# A Two-Helix Minibinder on a Helical Face of an Acyl-CoA Dehydrogenase Family Protein

The binder covers a mostly helical, largely greasy face of its target, an acyl-CoA dehydrogenase family protein from an unclassified *Crossiella*. Charged residues interrupt that face, and glycines leave parts of it nearly flat. Every structure and outcome below was computed by a predictive model, and none has been tested at the bench.

Target sequence: MAEELRQCAVVGACAFGEGLLAGALGLTVAHVGQRRQFGRVLAEFQAVAMQVADVRITARTVELVTRAACWKLGEGLAAREDVAVAGYWVGEGLPGALETCHHLHGGLGLDVSYPLHRFSALGRDLVRFLGALRAY

Starting binder, a 64-residue minibinder: SELEEIIELAEKMIEEAEELIEEVKENGDDGDEEAEVIEEIARGLIIFMSDVVEALEELKEEED

The predicted pose of the binder on its target:
């Protein structure tokens, strides 16, 4: 009973971490595709393209490990290891990926009317929530 | 105590998701696809975390 609840809570949290990162990445891609500096959009600079790619890799990894765990729980299969892997990847990957998204926004990321800071706050609390669940 | 920490984090995330929904509604245009996705994620989080809080509170009472 308690173990099943913990597994569902971890996987559900990982699913929302996936959604948060996808949302933040979407905002980031839109921003770097529109913001211009030095006569070019930000997305045209190699360093920006590489940072976006790093976030995409993290987002894909989180997606894959989360969905594998979801599938096993939904099938009634033993999912303990898959749940642990998903919790690990989200907990370790989400903070850095969100920080990169924030960095790529520059000053816009500091604007309280822009939603990015809400994603960062949710991401921080989600990682704490995952940590507490995994330690339980 | 450990369950209390988990519940408090879930409740904090519910509040943060509610604030995100309000911000998206104030600053977004109707039909903005990114705003709609963000709002949907936040609403899903609220529902999920509310269910988690209820389940954890029940578990906490059983362990007491």
């Amino acid at each position: 009973m308690a173990e099943e609840l913990r597994q569902c809570a971890v996987v559900g949290a990982c699913a929302f971490g996936e959604g948060l990162l996808a949302g933040a990445l979407g905002l980031t891609v839109a921003h770097v595709g529109q913001r211009r500096q030095f006569g070019r959009v930000l997305a045209e600079f190699q360093a920006v393209a590489m940072q976006v790619a790093d976030v995409r890799i993290t987002a894909r990894t989180v997606e894959l490990v989360t969905r594998a765990a979801c599938w096993k729980l939904g099938e009634g299969l033993a999912a303990r290891e898959d749940v642990a892997v998903a919790g690990y990847w989200v907990g370790e990957g989400l903070p850095g990926a969100l920080e990169t998204c924030h960095h790529l926004h520059g000053g816009l990321g500091l604007d309280v009317s822009y939603p990015l800071h809400r994603f960062s706050a949710l991401g921080r609390d989600l990682v704490r929530f995952l940590g507490a669940l995994r330690a339980y | 105590s450990e369950l209390e920490e988990i519940i408090e984090l879930a409740e904090k995330m519910i509040e943060e998701a509610e604030e995100l929904i309000e911000e998206v509604k104030e600053n977004g245009d109707d039909g903005d696809e990114e705003a709609e996705v963000i709002e949907e994620i936040a609403r899903g989080l609220i529902i999920f975390m509310s269910d988690v809080v209820e389940a954890l509170e029940e578990l906490k009472e059983e362990e007491d």

Binder helix 1 lay along target residues Pro115 to Tyr136, where Leu122, Leu126, Phe129 and Leu133 offered greasy contacts and Arg118, Asp125 and Arg128 carried charge. Binder helix 2 lay mainly against the target's first helix, near Leu5, Ala9, Gly12, Phe16 and Gly19. At each step, mutations were made in the incumbent, the best design so far. A variant that scored above it became the new incumbent; otherwise its mutations were dropped.

## Step 1: Met13Tyr + Glu16Tyr + Val52Phe

In the starting design, Met13 in helix 1 touched the target's Leu122, Asp125, Leu126 and Phe129. Glu16, one turn along, lay against Ala121 and Leu122 with its negative charge near Asp125. Val52 in helix 2 met Phe129. The triple variant scored far below the incumbent. The model could not place it reliably, so there were no new contacts to read. Three bulky rings at once may have been more than this interface could hold.

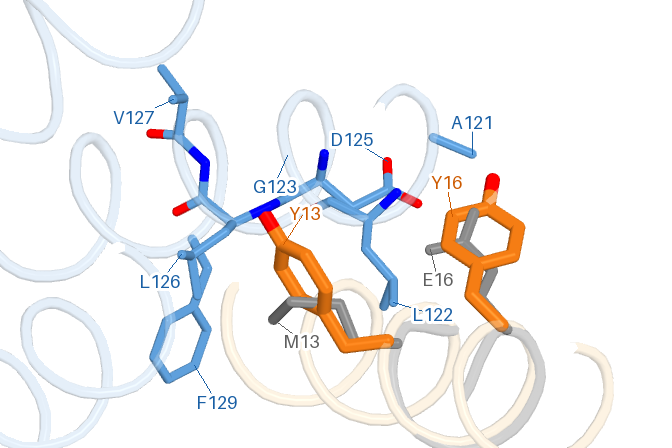
Met13Tyr and Glu16Tyr near target residues Leu122, Asp125 and Phe129, with old side chains gray, new ones orange and target residues blue; the variant is laid onto the earlier design's pose. Throughout, dashed lines are the polar contacts of just the one model drawn; a bond that most other predictions lack is treated as absent in the text.

## Step 2: Leu20Ile + Phe48Leu

Leu20 in helix 1 rested on the target's Arg118, and Phe48 in helix 2 covered Ala9, Gly12 and Phe16. Predicted affinity was much lower with both mutations, and the binding pose was too uncertain to interpret. Loss of the aromatic ring at 48 is a plausible cost, though Leu20Ile cannot be ruled out.

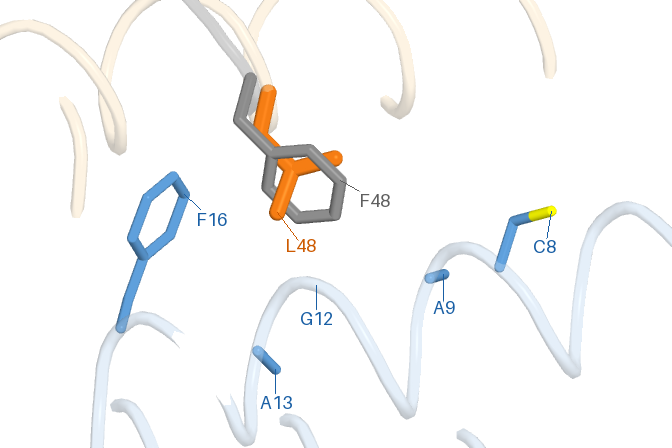
Phe48Leu beside target residues Ala9, Gly12 and Phe16.

## Step 3: Ala17Ile + Leu45Thr

Ala17 in helix 1 only grazed the target's Leu122, whereas Leu45 in helix 2 sat between Phe16 and Leu122. The pair was predicted to destabilize the complex severely, again without a trustworthy pose. Threonine is smaller and more polar than leucine, which probably suited those two greasy neighbors poorly.

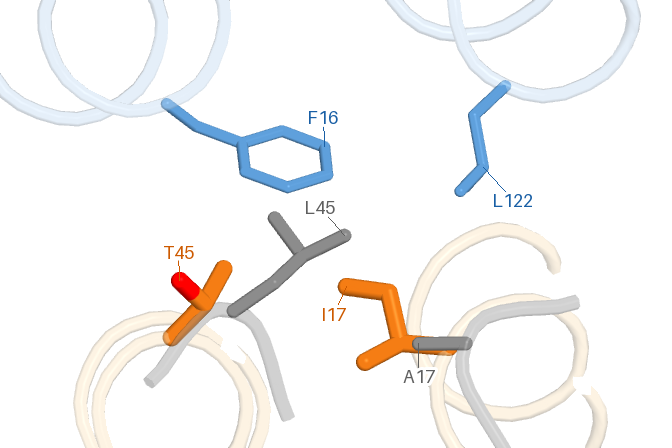
Leu45Thr and Ala17Ile near target residues Phe16 and Leu122.

## Step 4: Ile6Gln + Phe48Leu

Ile6, near the start of helix 1, nestled among the target's Phe129, Ala132, Leu133 and Tyr136. Phe48 still covered Ala9, Gly12 and Phe16. This variant was expected to reduce affinity sharply, and its contacts could not be resolved. A polar amide amid such greasy residues is one likely penalty, but the mutations were not separated.

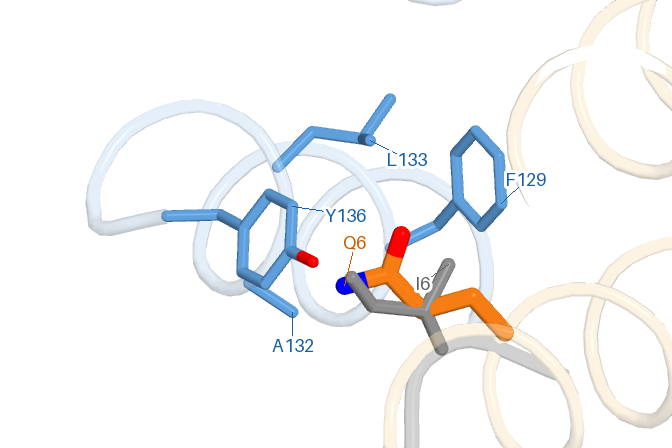
Ile6Gln among target residues Phe129, Ala132, Leu133 and Tyr136.

## Step 5: Glu2Gln + Glu23Ala

Glu2, at the start of helix 1, touched the target's Tyr136. Glu23, near the helix's other end, touched Pro115 and formed a salt bridge with Arg118. Together the mutations were expected to enhance affinity, and both were carried forward in a new incumbent. Gln2 kept Tyr136, while Ala23 lay against Pro115 and Arg118 without the salt bridge. Nearby, Leu20 gained Phe119 and Val24 gained Pro115. The small, nonpolar alanine may have allowed closer greasy packing here, worth more than the lost charge pair.

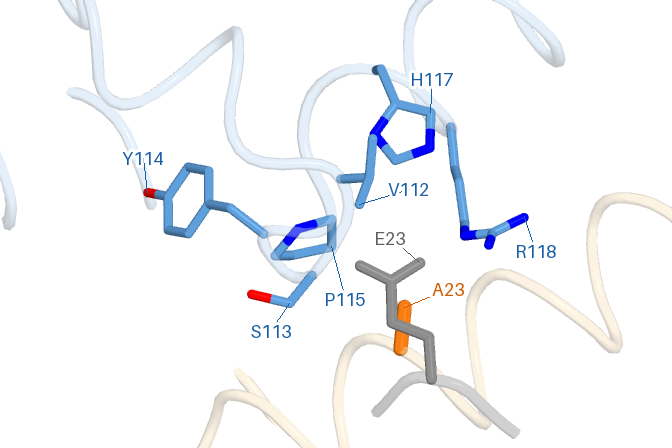
Glu23Ala near target residues Pro115 and Arg118.

## Step 6: Glu16Met + Glu34Lys

In the new incumbent, Glu16 touched the target's Ala121, Leu122 and Asp125, with its charge still close to that of Asp125. Glu34, at the start of helix 2, touched Gly26. The double variant scored far below the incumbent, and no reliable pose emerged. The contacts do not explain this: methionine removes a like-charge pairing and might have been expected to help.

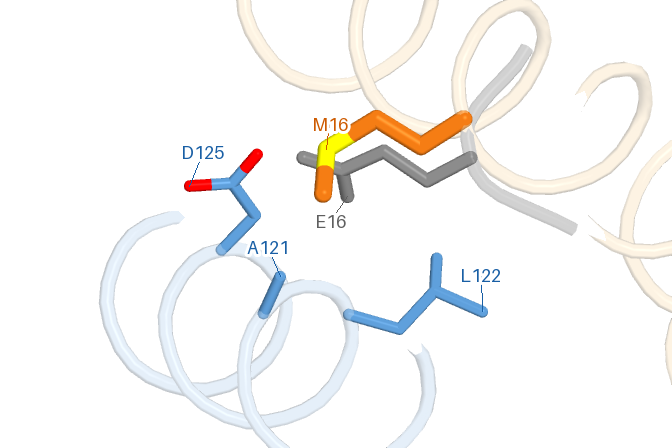
Glu16Met beside target residues Ala121, Leu122 and Asp125.

## Step 7: Leu3Phe + Ile6Trp + Asn27Val

Leu3 touched the target's Tyr136, Ile6 filled its pocket of Phe129, Ala132, Leu133 and Tyr136, and Asn27, at the end of helix 1, met Pro115. A large loss was predicted. Phe3 held no lasting contact, Trp6 exchanged Phe129 for Arg6, and Val27 stayed on Pro115. Elsewhere, Ala10 lost Phe129, Glu16 lost Ala121, and Glu63 lost its hydrogen bond with Tyr136. The bulk of tryptophan probably disturbed its surroundings.

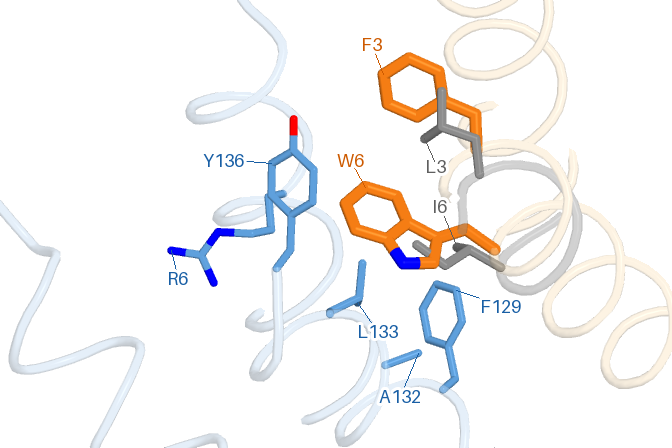
Ile6Trp and Leu3Phe near target residues Arg6, Phe129, Leu133 and Tyr136.

## Step 8: Met13Arg + Glu34Tyr + Leu59Ser

Met13 still spanned the target's Leu122, Asp125, Leu126 and Phe129. Glu34 touched Gly26, and Leu59, late in helix 2, touched Ala2. Predicted affinity was far lower, with no dependable pose. A charged arginine among two leucines and a phenylalanine is a likely problem, although Asp125 is also nearby and the other two mutations may have contributed.

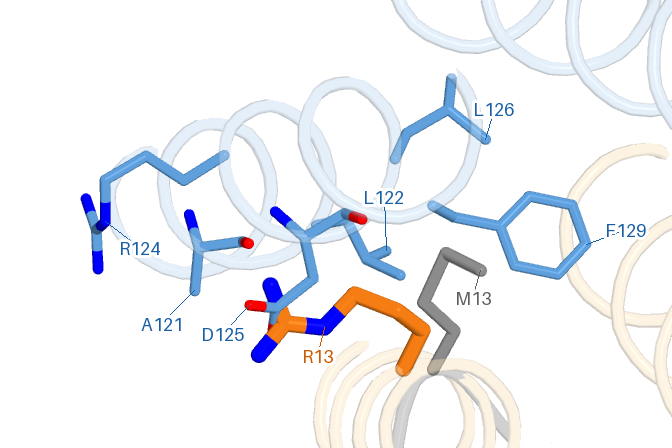
Met13Arg near target residues Leu122, Asp125, Leu126 and Phe129, with the variant laid onto the earlier design's pose.

## Step 9: Ile41Val + Leu59Ala

Ile41 in helix 2 lay on the target's Gly19, and Leu59 on Ala2. The variant scored level with the incumbent, which was kept. Val41 held Gly19 and added Phe16, Ala59 made only marginal contact with Met1, and Leu3 picked up Met1. Valine is nearly as greasy as isoleucine, so a small effect at 41 is unsurprising.

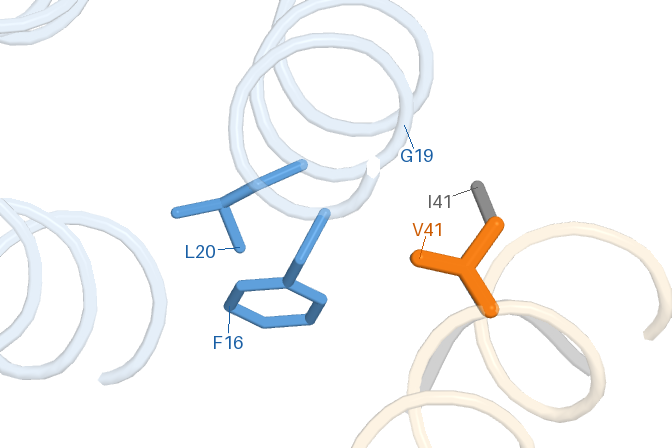
Ile41Val over target residues Phe16, Gly19 and Leu20.

## Step 10: Leu9Gln + Lys12Arg

Leu9 in helix 1 lay across the target's Arg128 and Phe129. Lys12 formed a salt bridge with Asp125 while sitting close to the like charge of Arg128. The pair was predicted to destabilize the complex strongly. Yet Gln9 kept both neighbors and its side chain added a hydrogen bond to the backbone of Phe129, while Arg12 reproduced every contact of Lys12. The contacts therefore do not account for the loss; placing a polar side chain against Phe129 is only a possible cause.

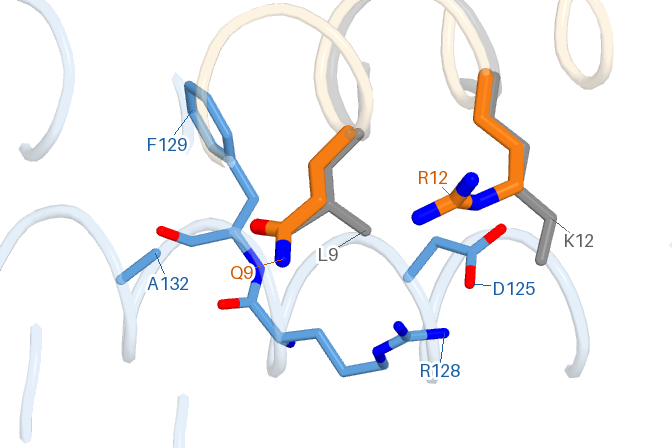
Leu9Gln and Lys12Arg near target residues Asp125, Arg128 and Phe129.

## Step 11: Leu3Met + Met13Gln + Glu16Ala

Leu3 touched the target's Tyr136, Met13 its usual four residues, and Glu16 the group of Ala121, Leu122 and Asp125. The variant scored far below the incumbent. Met3 kept Tyr136. Gln13 made side-chain hydrogen bonds to the backbone of Leu122 and Leu126 but no longer packed against Phe129, and Ala16 scarcely reached Asp125. Glu34 gained Leu27 and Pro115, and Val37 gained Phe119, but Lys12 lost its packing on Asp125, Glu19 its salt bridge with Arg118, and Leu20 its contact with Phe119. Polar glutamine probably replaced greasy packing poorly.

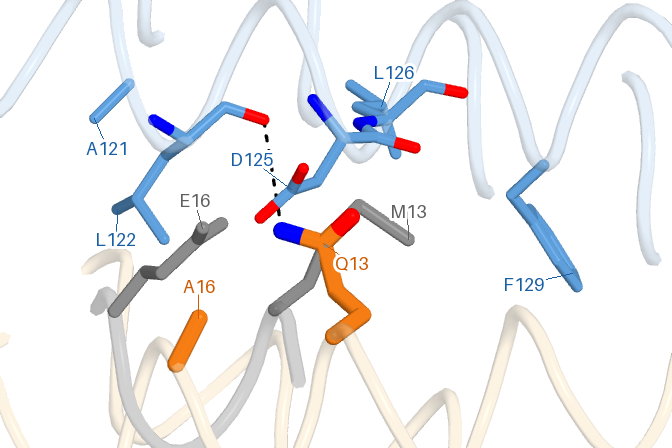
Met13Gln and Glu16Ala near target residues Leu122, Asp125, Leu126 and Phe129.

## Step 12: Glu16Met + Asn27Ile

Glu16 bordered the target's Ala121, Leu122 and Asp125, and Asn27 rested on Pro115. Affinity was expected to fall steeply. The pose was unreliable, so the contacts offer no explanation, and neither mutation can be singled out.

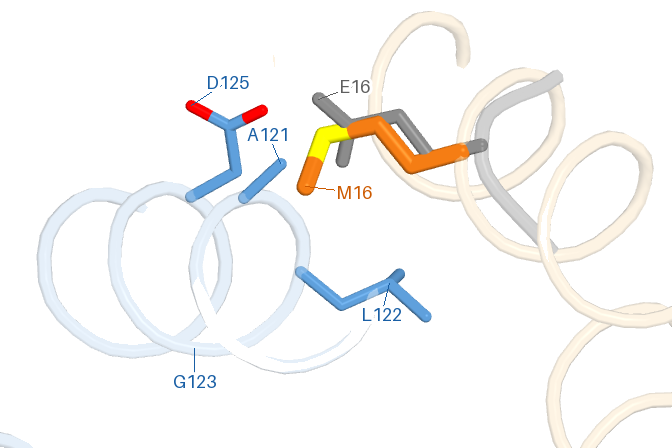
Glu16Met near target residues Ala121, Leu122 and Asp125, with the variant laid onto the earlier design's pose.

## Step 13: Leu20Ser + Leu45Lys

Leu20 now touched the target's Arg118 and Phe119, and Leu45 touched Phe16. Predicted affinity was lower, though the drop was not among the largest. Ser20 reached only Leu122. Lys45 stayed on Phe16, and its side chain formed a hydrogen bond to the backbone of Leu122. Glu34 gained Leu27 and Pro115, and Val37 gained Phe119, but Lys12 lost its salt bridge with Asp125, and Met13 and Glu16 both lost Leu122. Trading two greasy side chains for polar ones probably weakened the packing.

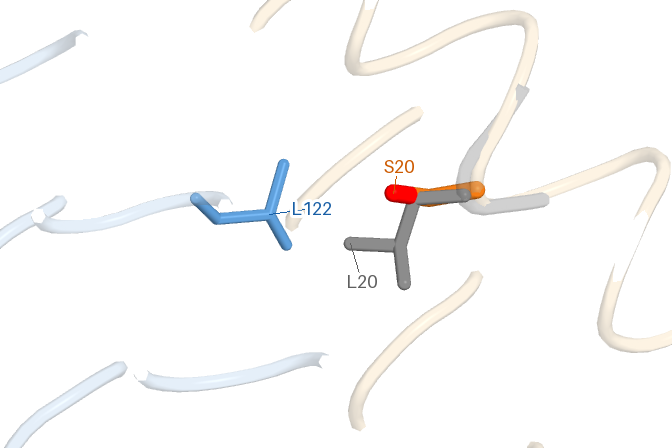
Leu20Ser near target residue Leu122, with the old binder laid onto the new pose.

## Step 14: Met13Ile + Val52Ile

Met13 touched the target's Leu122, Asp125, Leu126 and Phe129, and Val52 touched Phe129. The double variant scored above the incumbent and replaced it, so Ile13 and Ile52 were carried forward. Ile13 gave up Leu122 but kept the other three, while Ile52 moved to Ala9. Lys12 came near the like charge of Arg124, Val24 lost Pro115, and Ile38 lost Leu27. Both positions stayed greasy, but the contacts alone do not explain the gain.

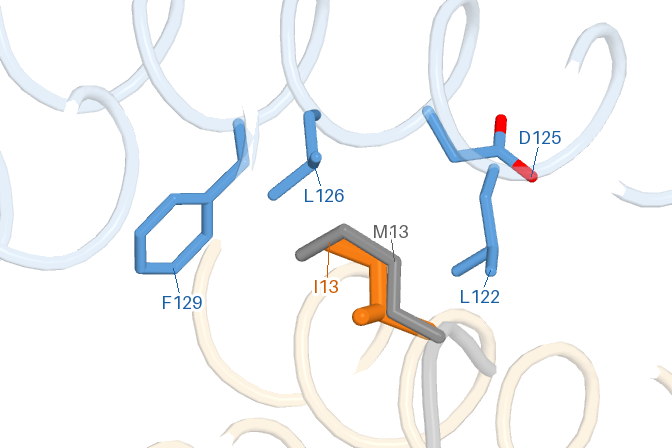
Met13Ile near target residues Leu122, Asp125, Leu126 and Phe129.

## Step 15: Ile13Leu + Gly44Ile

Ile13 lay against the target's Asp125, Leu126 and Phe129, and Gly44 in helix 2 just skimmed Phe16. The mutations were predicted to destabilize the complex greatly. Leu13 kept all three contacts, whereas Ile44 found no steady partner. Ile41 gained Phe16, but Phe48 lost it and Glu16 lost Ala121; Lys12 also moved away from Arg124. The added bulk at 44 may have disturbed the packing around Phe16.

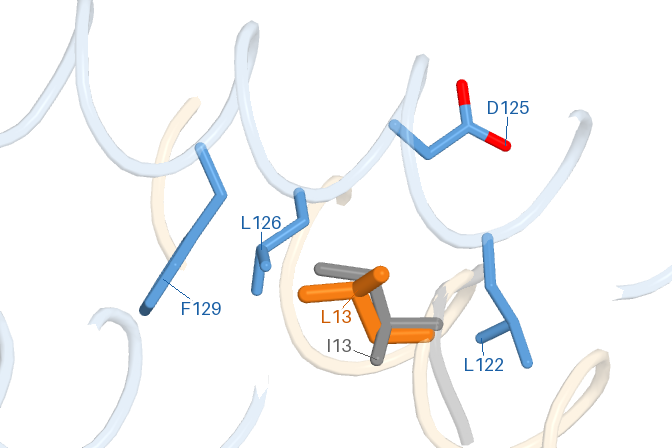
Ile13Leu near target residues Asp125, Leu126 and Phe129.

## Step 16: Ile13Leu + Ala23Asp

Ile13 held the same three target residues, and Ala23 lay on Pro115. A loss was predicted, plain but not extreme. Leu13 again matched the contacts of Ile13. Asp23 formed a salt bridge with Arg118 but left Pro115, and Glu34 gained Leu27. The regained charge pair apparently did not make up for the loss of a small, nonpolar side chain, though Leu13 may share the blame.

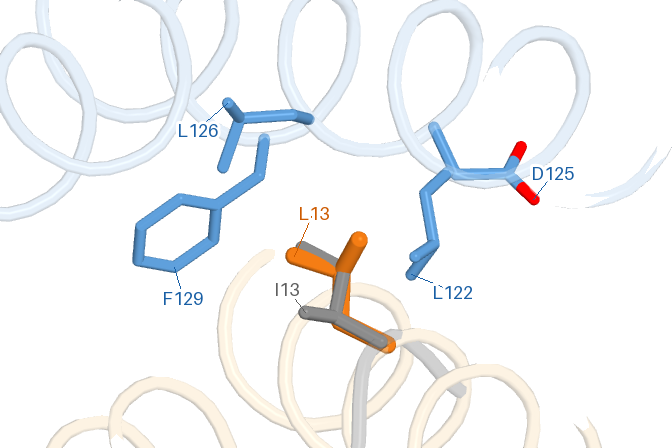
Ile13Leu beside target residues Asp125, Leu126 and Phe129.

## Step 17: Glu34Gln + Val37Ser + Ala55Lys

In this incumbent, neither Glu34 nor Val37 held a steady target contact, while Ala55, late in helix 2, touched Leu5. The triple variant was predicted to stabilize the complex, and all three mutations were carried forward. Gln34 packed on Gly26, and its side chain formed a hydrogen bond to that residue's backbone. Ser37 remained without a contact, and Lys55 stayed on Leu5. Val24 regained Pro115, Ile38 regained Leu27, Ile41 gained Leu20, and Lys12 moved away from Arg124. The new hydrogen bond at 34 is a reasonable contributor, but the three effects were not separated.

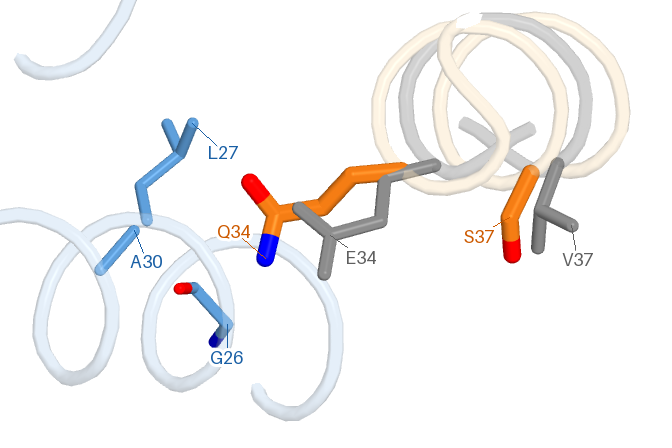
Glu34Gln and Val37Ser near target residues Gly26, Leu27 and Ala30.

## Step 18: Lys25Glu + Ile41Thr

Lys25 in helix 1 made no steady target contact, and Ile41 lay on Gly19 and Leu20. Predicted affinity was essentially unchanged, so the incumbent stood. Glu25 remained without a contact, and Thr41 kept Gly19 but lost Leu20. Position 25's distance from any partner fits the small effect.

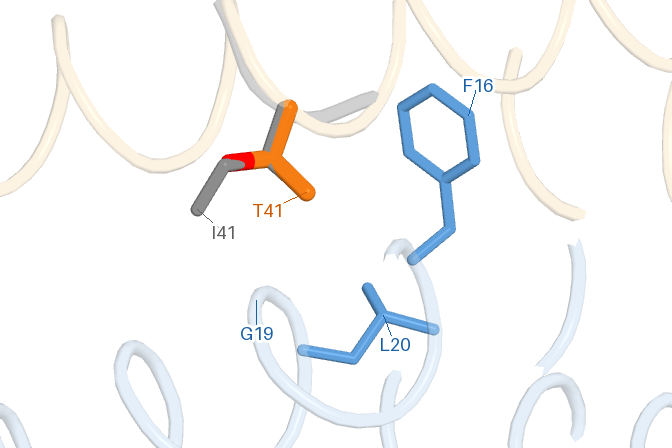
Ile41Thr near target residues Phe16, Gly19 and Leu20.

## The Best Design

The best design was the incumbent from Step 17. It carried Glu2Gln, Met13Ile, Glu23Ala, Glu34Gln, Val37Ser, Val52Ile and Ala55Lys, and its predicted affinity was far higher than that of the starting design.

Final binder: SQLEEIIELAEKIIEEAEELIEAVKENGDDGDEQAESIEEIARGLIIFMSDIVEKLEELKEEED

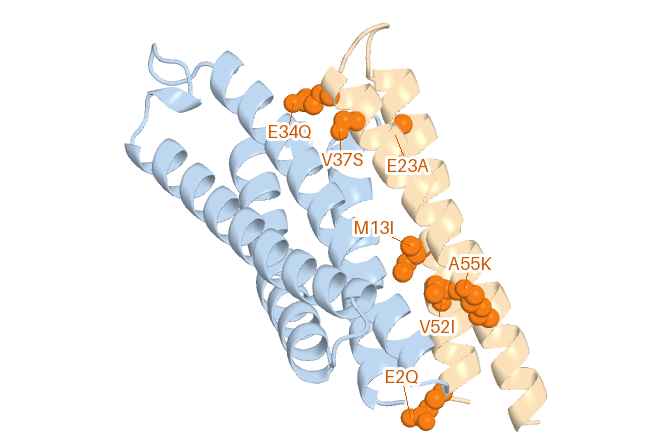
The whole final complex, with the target pale blue, the binder pale orange and the side chains that differ from the start shown as orange spheres.

## What This Target Wants from a Binder

The predictions favor a greasy core along both helices. In helix 1, Ile6 and Leu9 served the region around Phe129, and Leu20 served Phe119 and Leu122. Polar replacements at all three appeared only in losing variants, and so did the oversized Trp6. Position 13 favored isoleucine: tyrosine, arginine and glutamine all appeared in variants that fell far behind, and leucine in two that lost, despite keeping the same contacts. In helix 2, Phe48 over Ala9, Gly12 and Phe16 is best left aromatic, and Leu45 is best left greasy.

Charge and polarity were favored only in particular places. Lys12 paired with Asp125 and Glu19 with Arg118. At position 23, small alanine against Pro115 was favored over acids that could pair with Arg118. At 34, glutamine beside Gly26 appeared in a winning variant, while lysine and tyrosine appeared in losing ones. Glu16 is best kept, since tyrosine, methionine and alanine all coincided with large losses, for reasons the contacts do not reveal. Asn27 likewise has no supported greasy replacement. Position 41 was tolerant, accepting valine or threonine with little predicted change.

Because every step combined mutations, these lessons describe patterns rather than isolated effects. The predictions advise against polar side chains in the greasy core, extra bulk at tightly packed positions, and the assumption that a new salt bridge or hydrogen bond will repay lost packing.